Researcher: The target is the MIP18 family-like domain-containing protein.

Target sequence: MTQPSDHGIAAPTTMILHGEVRSIDQFAEDEAALMEAIIAGLRTVTDPEIPVNIYDLGLIYRIELKDDGVVEIDMTLTAPGCPVAGQMLGWVQQAVGVVEGVSDVKMKLVFDPPWDKSRMSDEVQLELGLI

Starting binder sequence: EPPFFAGIPEEVREKARELFEQSIKENGKPVLEITFSYKELKGDDDDDDAIQYYYQLIDAYAYLYYYYQ

Computed backbone of the complex, before any changes:
Amino acid sequence: MTQPSDHGIAAPTTMILHGEVRSIDQFAEDEAALMEAIIAGLRTVTDPEIPVNIYDLGLIYRIELKDDGVVEIDMTLTAPGCPVAGQMLGWVQQAVGVVEGVSDVKMKLVFDPPWDKSRMSDEVQLELGLI
Amino acid sequence: EPPFFAGIPEEVREKARELFEQSIKENGKPVLEITFSYKELKGDDDDDDAIQYYYQLIDAYAYLYYYYQ
Repeated sequence: MTQPSDHGIAAPTTMILHGEVRSIDQFAEDEAALMEAIIAGLRTVTDPEIPVNIYDLGLIYRIELKDDGVVEIDMTLTAPGCPVAGQMLGWVQQAVGVVEGVSDVKMKLVFDPPWDKSRMSDEVQLELGLI
Repeated sequence: EPPFFAGIPEEVREKARELFEQSIKENGKPVLEITFSYKELKGDDDDDDAIQYYYQLIDAYAYLYYYYQ
């Protein structure tokens, strides 16, 4: 049985503020604007193997806004053993590091849960010919 | 071993193995935490060797995960 929420939308990124999981509507106005700017930066980074930005591809598992403008990002890869993994993390750090209000970017490369194409919205999968 | 991994300097590959084993011991799973300041790297005037070290370390780590899963 296909879940309706898996149709049409990508798997959600976990957002953490002040050490607690929050939905974006629980952010103060300036923190929400910062998170949206970070996500916009992430959308400028494209996976070299699948021509979709890494945020809409579902590679970003967690974004944490820490005090003092430090941003922590957990991300994964579309395939284990990617030969350009370092470049991708570097591109993410650059795209997020230039956002006003971000003082530093801390990256974690994670493999659990494994990525699969269902993390992309149905619209994206259709455009790629995967469904 | 694939060519991209064999082309990574031995000292970097050894460090990746250390971090991989330490992460499994400490976290029960492989997690690579990379912390470097975007501004520090740009401020060190063309320190491309430091950036390449981290890229190669991450590449080696990702390969280790592939091999041992």

All structures and effects on binding here are computed predictions, not measurements.

How does a candidate with Phe36Tyr + Ile58Gly in the binder fare?

Modeller: It is computed to be strongly unfavorable against the starting design, which remains our reference, the best design so far. In the reference, the binder's loop residue Phe36 rests against target Gln93, and Ile58 in its third helix covers target Ala85 and Gly86. The candidate cannot be placed reliably. Glycine may cost both packing and helix stability, but the effects of the two mutations cannot be separated.

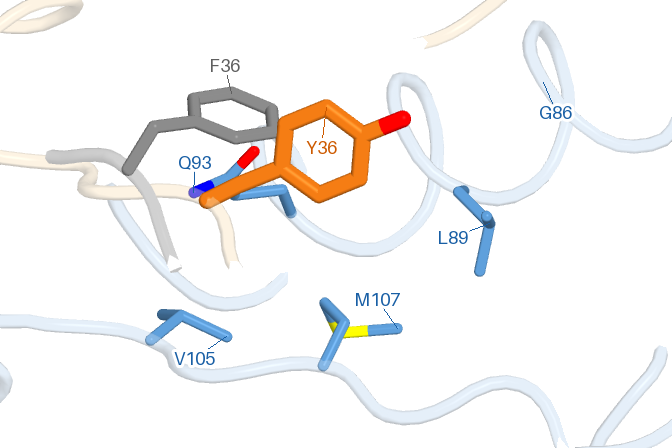
Phe36Tyr near target Leu89, Gln93 and Met107, with the old side chain gray, the new one orange and target residues blue. These views use one predicted model apiece and draw its polar contacts as dashes; only those that persist from model to model count as bonds in the text.

Researcher: What about Glu33Asp + Tyr55Ile + Asp59Ala?

Modeller: This too is computed to be strongly unfavorable, with no dependable pose. In the reference, binder Glu33 lies against target Lys108, near the like charge of target Glu72, and binder Tyr55 covers target Gly86, Gln87 and Gly90. Binder Asp59 hydrogen-bonds to the backbone of target Ala85 and Gly86. Alanine's side chain cannot do that, which may contribute.

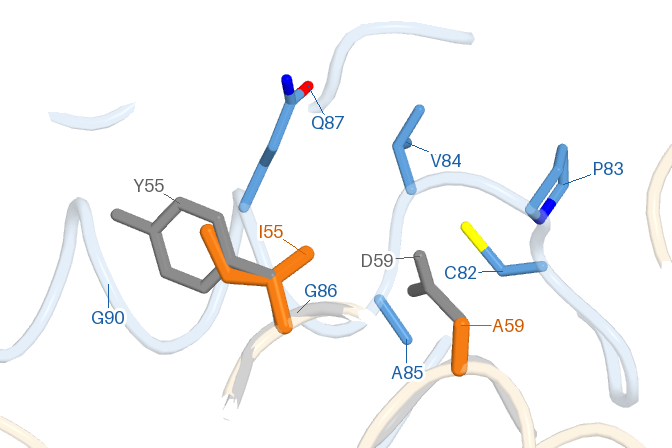
Tyr55Ile + Asp59Ala, laid onto the reference pose near target Ala85, Gly86 and Gln87.

Researcher: And Glu33Pro + Tyr55Ile?

Modeller: The pair is computed to be unfavorable, and its new contacts are uncertain. Position 33 sits between binder Leu32 and Ile34, whose backbones hydrogen-bond to target Leu109 and Met107. Proline could distort that strand pairing, so the result says little about isoleucine at 55.

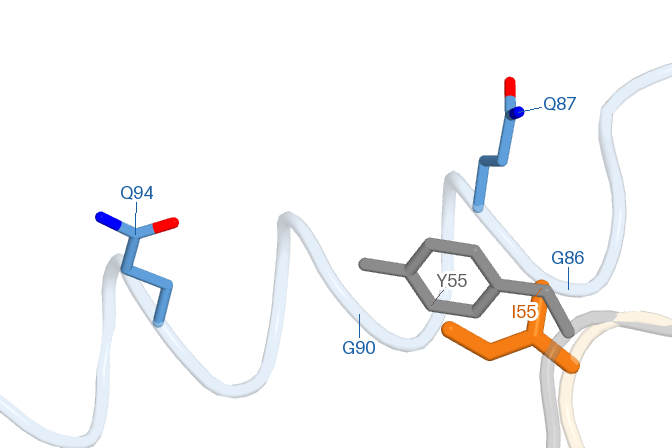
Tyr55Ile beside target Gly86, Gln87 and Gly90.

Researcher: What happens with Glu14Lys + Tyr38Gln?

Modeller: That candidate is computed to be favorable and becomes the reference. Position 14, in the binder's second helix, has no persistent target contact with either residue. The binder's loop residue Tyr38 leans on target Gln93 and Gln94, whereas glutamine only grazes Gln93. A backbone hydrogen bond between binder Ala62 and target Gly81 also disappears. These contacts do not explain the gain.

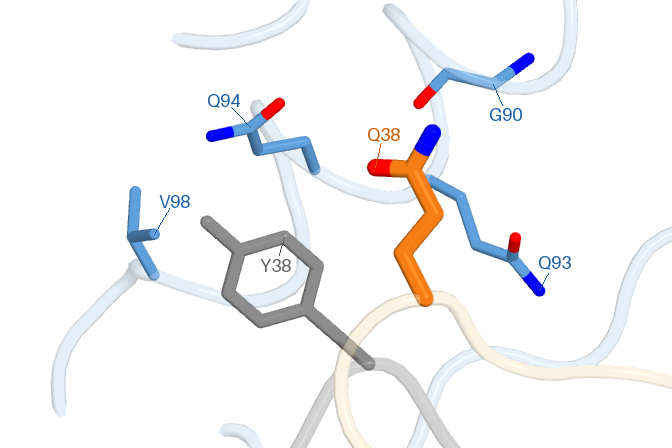
Tyr38Gln beside target Gln93 and Gln94.

Researcher: How does Phe4Val + Tyr65Ile compare?

Modeller: It is computed to be unfavorable. Phe4, in the binder's first helix, touches target Pro83, and the smaller valine loses that contact. At binder position 65, isoleucine keeps tyrosine's contact with target Phe111 and adds Pro80, while the backbone bond to target Gly81 returns. The loss of aromatic surface may outweigh those additions.

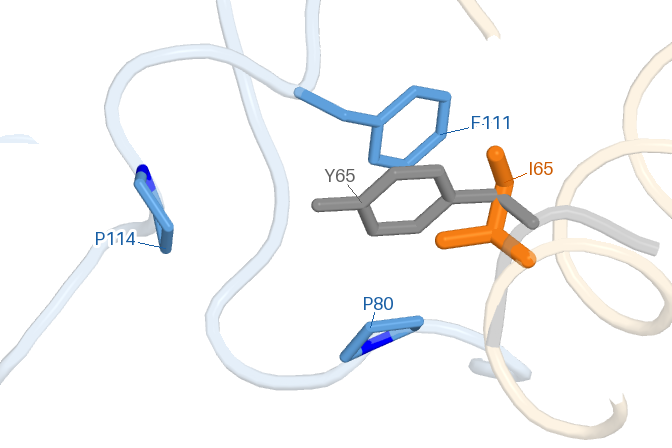
Tyr65Ile near target Pro80 and Phe111.

Researcher: What does Pro30Ile + Phe36Gln + Asp59Ala do?

Modeller: The computed effect is strongly unfavorable, and no clear binding arrangement emerges. In the reference, binder Pro30 meets target Phe111, the backbone of binder Phe36 bonds to target Gln93, and binder Asp59 bonds to the target backbone. Asp59Ala now features in two large setbacks, suggesting that a carboxylate suits the start of this target helix, though neither candidate isolates it.

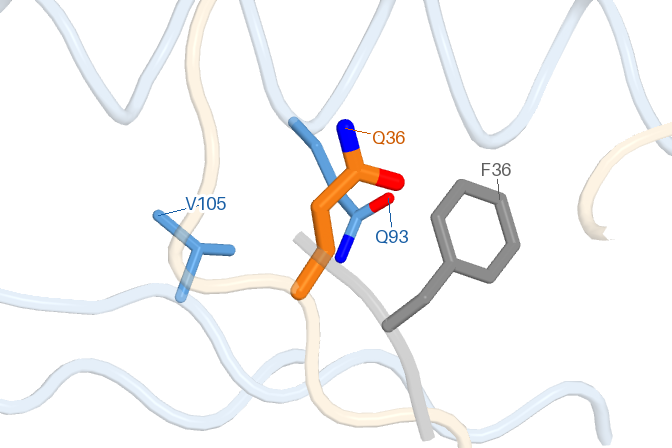
Phe36Gln near target Gln93 and Val105.

Researcher: And Pro30Ser + Phe36Tyr + Gln38Leu?

Modeller: Together they are computed to be unfavorable. Binder Tyr36 touches and hydrogen-bonds to target Gln93, and Leu38 trades a faint contact there for target Val105. However, Ser30 gives up proline's contact with target Phe111, and binder Val31 leaves target Lys108. A looser loop leading into the binder's strand is one possible cause.

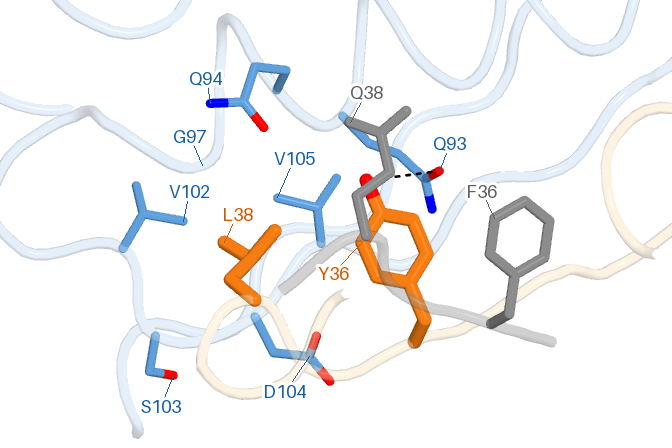
Phe36Tyr + Gln38Leu near target Gln93 and Val105.

Researcher: What is the prediction for Lys29Asn + Tyr55Asp?

Modeller: The change is computed to be unfavorable. Binder Lys29 forms a salt bridge with target Asp112, which neutral asparagine hardly reaches. Binder Asp55 keeps only target Gly86, losing Gln87 and Gly90. Either the missing charge pair or a carboxylate on a surface with no complementary charge could be responsible.

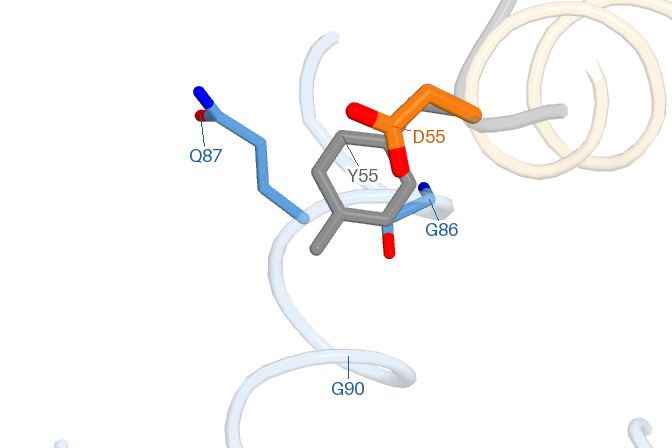
Tyr55Asp beside target Gly86, Gln87 and Gly90.

Researcher: How about Phe4Tyr + Lys39Asp + Ala62Pro?

Modeller: That set is computed to be strongly unfavorable. Binder position 4 loses target Pro83, binder Tyr55 loses target Gln87, and position 39 has no lasting contact either way. Binder Ala62 only brushes target Leu77, Ala85 and Phe111, while proline presses against Leu77, Pro80 and Phe111. But proline lacks the backbone NH a helix needs, so it may disrupt the binder's third helix.

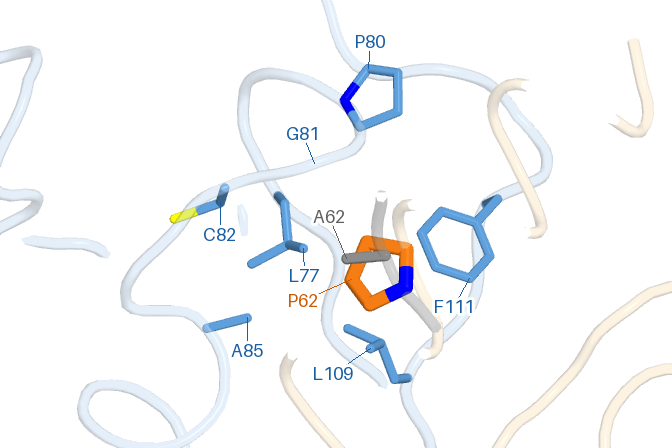
Ala62Pro among target Leu77, Pro80, Ala85 and Phe111.

Researcher: What comes of Thr35Asn + Tyr61Phe + Tyr66Phe?

Modeller: The combination is computed to be favorable, and all three carry into the new reference. Binder Asn35 lightly touches target Asp104, Val105 and Lys106, where threonine has no stable contact. Binder Phe61 stays on target Phe111, and Phe66 adds target Leu77 to Ala79, Pro80 and Phe111. Elsewhere, binder Phe36 gains target Gly90 and binder Pro30 loses target Phe111. Shedding hydroxyls plausibly suits this nonpolar patch, though no single mutation can take the credit.

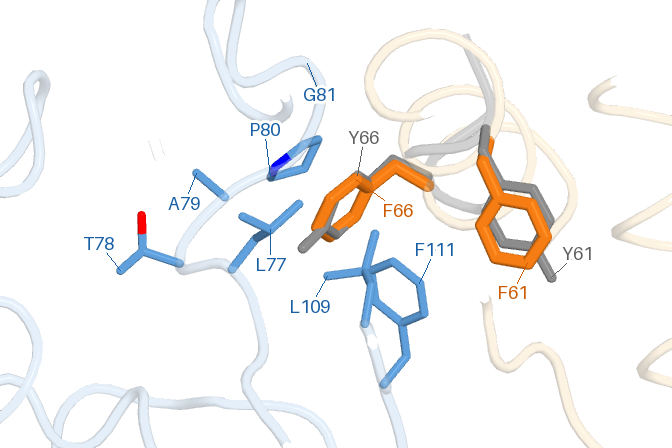
Tyr61Phe + Tyr66Phe near target Leu77, Ala79, Pro80 and Phe111.

Researcher: And Gln38Arg + Phe66Tyr?

Modeller: This is computed to be roughly neutral, so the reference stays. Binder Gln38 only skims target Ser103, and arginine finds no steady partner. Tyrosine at 66 loses target Leu77 but keeps the other contacts, so that hydroxyl appears tolerable in this setting.

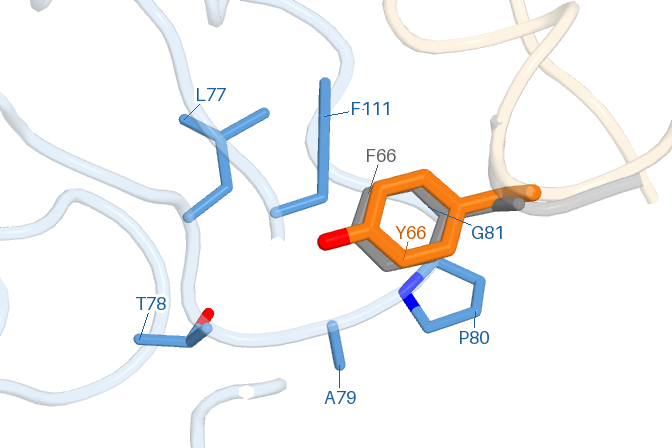
Phe66Tyr near target Leu77, Ala79, Pro80 and Phe111.

Researcher: How does Phe4Ile + Phe36Gly + Tyr65His fare?

Modeller: It is computed to be strongly unfavorable and lacks a trustworthy pose. Three aromatic binder residues are replaced at once: Phe4 on target Gly81 and Pro83, Tyr65 on target Phe111, and Phe36 on target Leu89, Gly90, Gln93 and Met107. Glycine would leave that last patch uncovered and loosen the loop, which may be part of the cost.

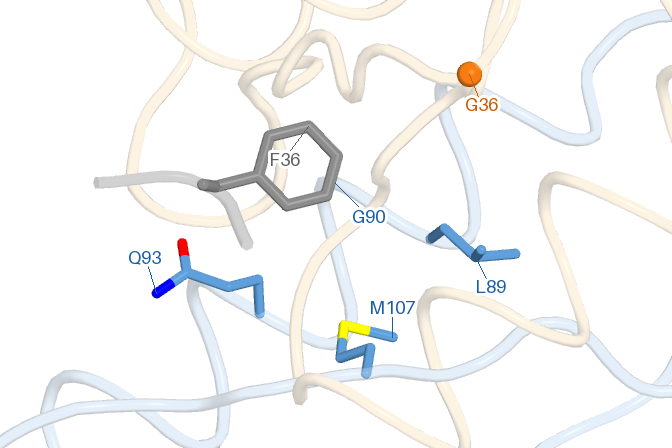
Phe36Gly, laid onto the reference pose near target Leu89, Gly90, Gln93 and Met107.

Researcher: What about Ile34Tyr + Tyr55Ser?

Modeller: The computed result is unfavorable. Binder Tyr34 preserves the backbone bond to target Met107 and adds packing against Leu89 and Met107, while the backbone of binder Phe36 gains a bond to target Gln93. Ser55, however, retains only target Gly86. As with aspartate, a short polar residue at 55 may cover too little of the target helix.

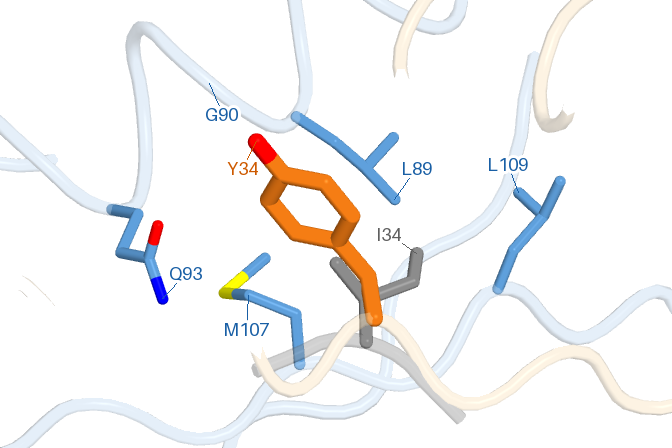
Ile34Tyr beside target Leu89 and Met107.

Researcher: And Phe4Leu + Leu32Phe?

Modeller: These are computed to be about neutral and are not kept. Binder position 32 holds its backbone bond to target Leu109, a bond either residue can supply. Leu4 loses target Pro83 and scarcely reaches Gly81, while binder Pro30 and Tyr67 pick up target Phe111 and Pro80, respectively. The gains and losses may cancel.

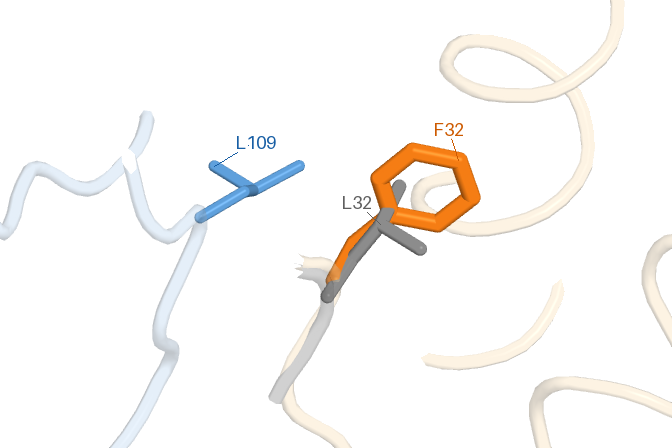
Leu32Phe beside target Leu109.

Researcher: What does Tyr55Ile + Ala62Val do?

Modeller: The pair is computed to be favorable and gives the new reference. Binder Val62 settles against target Leu77 and Ala85, which alanine only brushes. Ile55 keeps target Gly86 and Gln87 but drops Gly90. Binder Tyr65 gains target Pro80, and binder Phe66 loses target Ala79. Valine may fill a small hydrophobic gap, although its effect is not isolated. Tyr55Ile, present in two earlier setbacks, is evidently acceptable here.

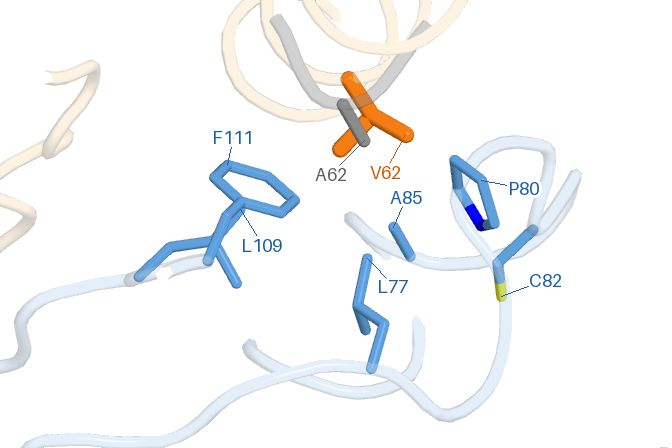
Ala62Val near target Leu77 and Ala85.

Researcher: How does Glu33Asp + Asp49Lys compare?

Modeller: It is computed to be unfavorable. Binder position 33 still lies against target Lys108, and position 49, in the third helix, has no regular target contact before or after. Binder Tyr65 loses target Pro80, yet binder Ile34 gains target Leu89 and Met107, and binder Phe66 regains target Ala79. The contacts give no clear explanation.

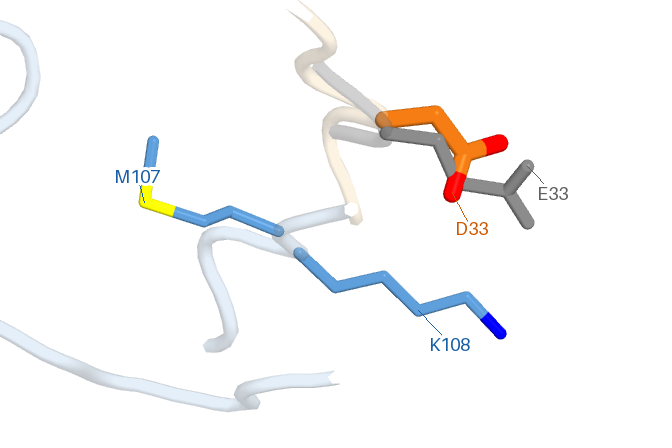
Glu33Asp beside target Met107 and Lys108.

Researcher: What happens with Leu32Ala + Phe36Thr + Ile58Met?

Modeller: The trio is computed to be strongly unfavorable, with no reliable placement. In the reference, binder Leu32 pairs with the backbone of target Leu109, binder Phe36 covers target Leu89, Gly90, Gln93 and Met107, and binder Ile58 rests on target Ala85, Gly86 and Leu89. Two smaller side chains and a more flexible one may undo that packing.

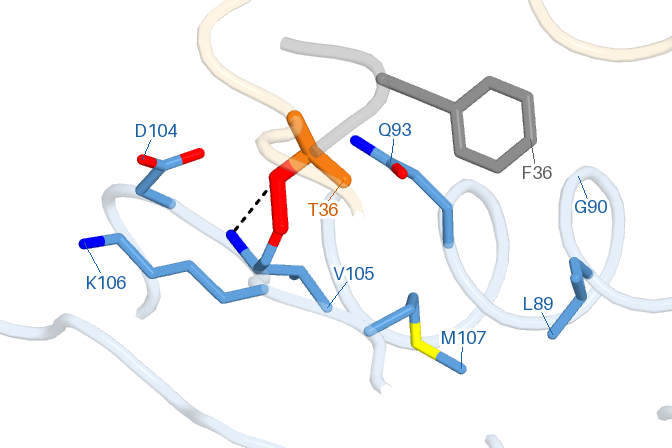
Phe36Thr near target Leu89, Gly90, Gln93 and Met107.

Researcher: And Glu33Asp + Phe66Tyr?

Modeller: This is computed to be unfavorable, despite new polar contacts. Binder Asp33 forms a salt bridge with target Lys108, and binder Tyr66 bonds to the backbone of target Ala79 while keeping Pro80 and Gly81. Binder Ile34 again gains packing, but Asn35 loses its hydrogen bond to target Asp104, and binder Tyr65 leaves target Pro80. The new bonds may not repay those losses and the cost of shedding water.

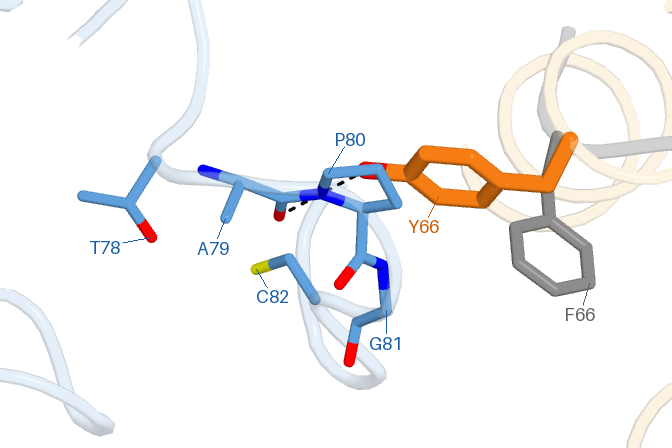
Phe66Tyr beside target Ala79, Pro80 and Gly81.

Researcher: What about Pro30Phe + Glu33Asp?

Modeller: That candidate is computed to be strongly unfavorable. Binder Pro30 sits on target Phe111, whereas phenylalanine only grazes Leu109, Val110 and Phe111. Binder Asp33 bridges to target Lys108, binder Ile34 gains packing, and Asn35 bonds to target Gln93. However, binder Lys29 loses its salt bridge to target Asp112, and binder Phe61 and Tyr65 lose target Phe111 and Pro80, respectively. Proline may hold the loop in a shape that supports those contacts.

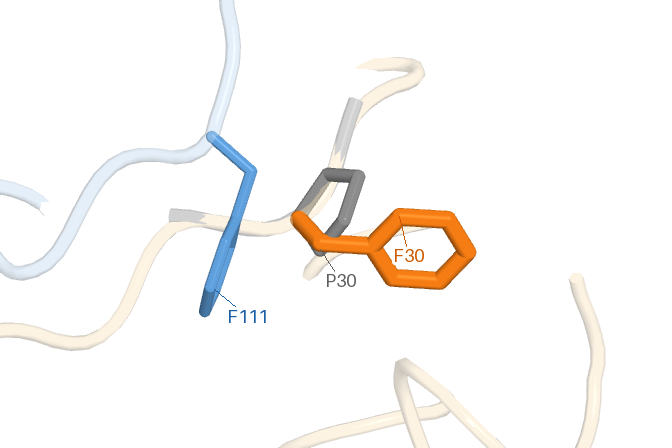
Pro30Phe beside target Phe111.

Researcher: Which design is best overall?

Modeller: The one carrying Glu14Lys + Thr35Asn + Tyr38Gln + Tyr55Ile + Tyr61Phe + Ala62Val + Tyr66Phe. It is computed to be strongly favorable relative to the start, with moderate confidence in its predicted interface.

Final sequence: EPPFFAGIPEEVRKKARELFEQSIKENGKPVLEINFSQKELKGDDDDDDAIQYYIQLIDAFVYLYFYYQ

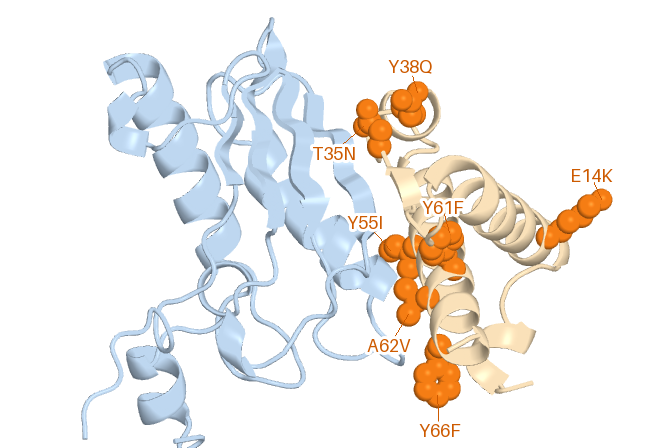
The final complex, with the target pale blue, the binder pale orange and side chains that differ from the start as orange spheres.

Researcher: What does this target want from a binder?

Modeller: The predictions favor a strand whose backbone, at binder Leu32 and Ile34, pairs with target Leu109 and Met107. Around it on the binder, they favor positive Lys29 opposite target Asp112, rigid Pro30 on target Phe111, polar Asn35 and Ser37 bonding to target Asp104, and aromatic Phe36 over target Leu89 and Met107.

On the binder's third helix, they favor hydrophobic residues at 55 and 58, Asp59 bonding to the backbone of target Gly86, and a compact valine at 62 against target Leu77 and Ala85. Rings at 61, 65 and 66 cover target Pro80 and Phe111.

They disfavor candidates with proline at binder position 33 or 62, short polar residues at 55, aspartate at 33, or replacements of Pro30, Phe36, Ile58 or Asp59. Every mutation comes with others, so these preferences remain inferences.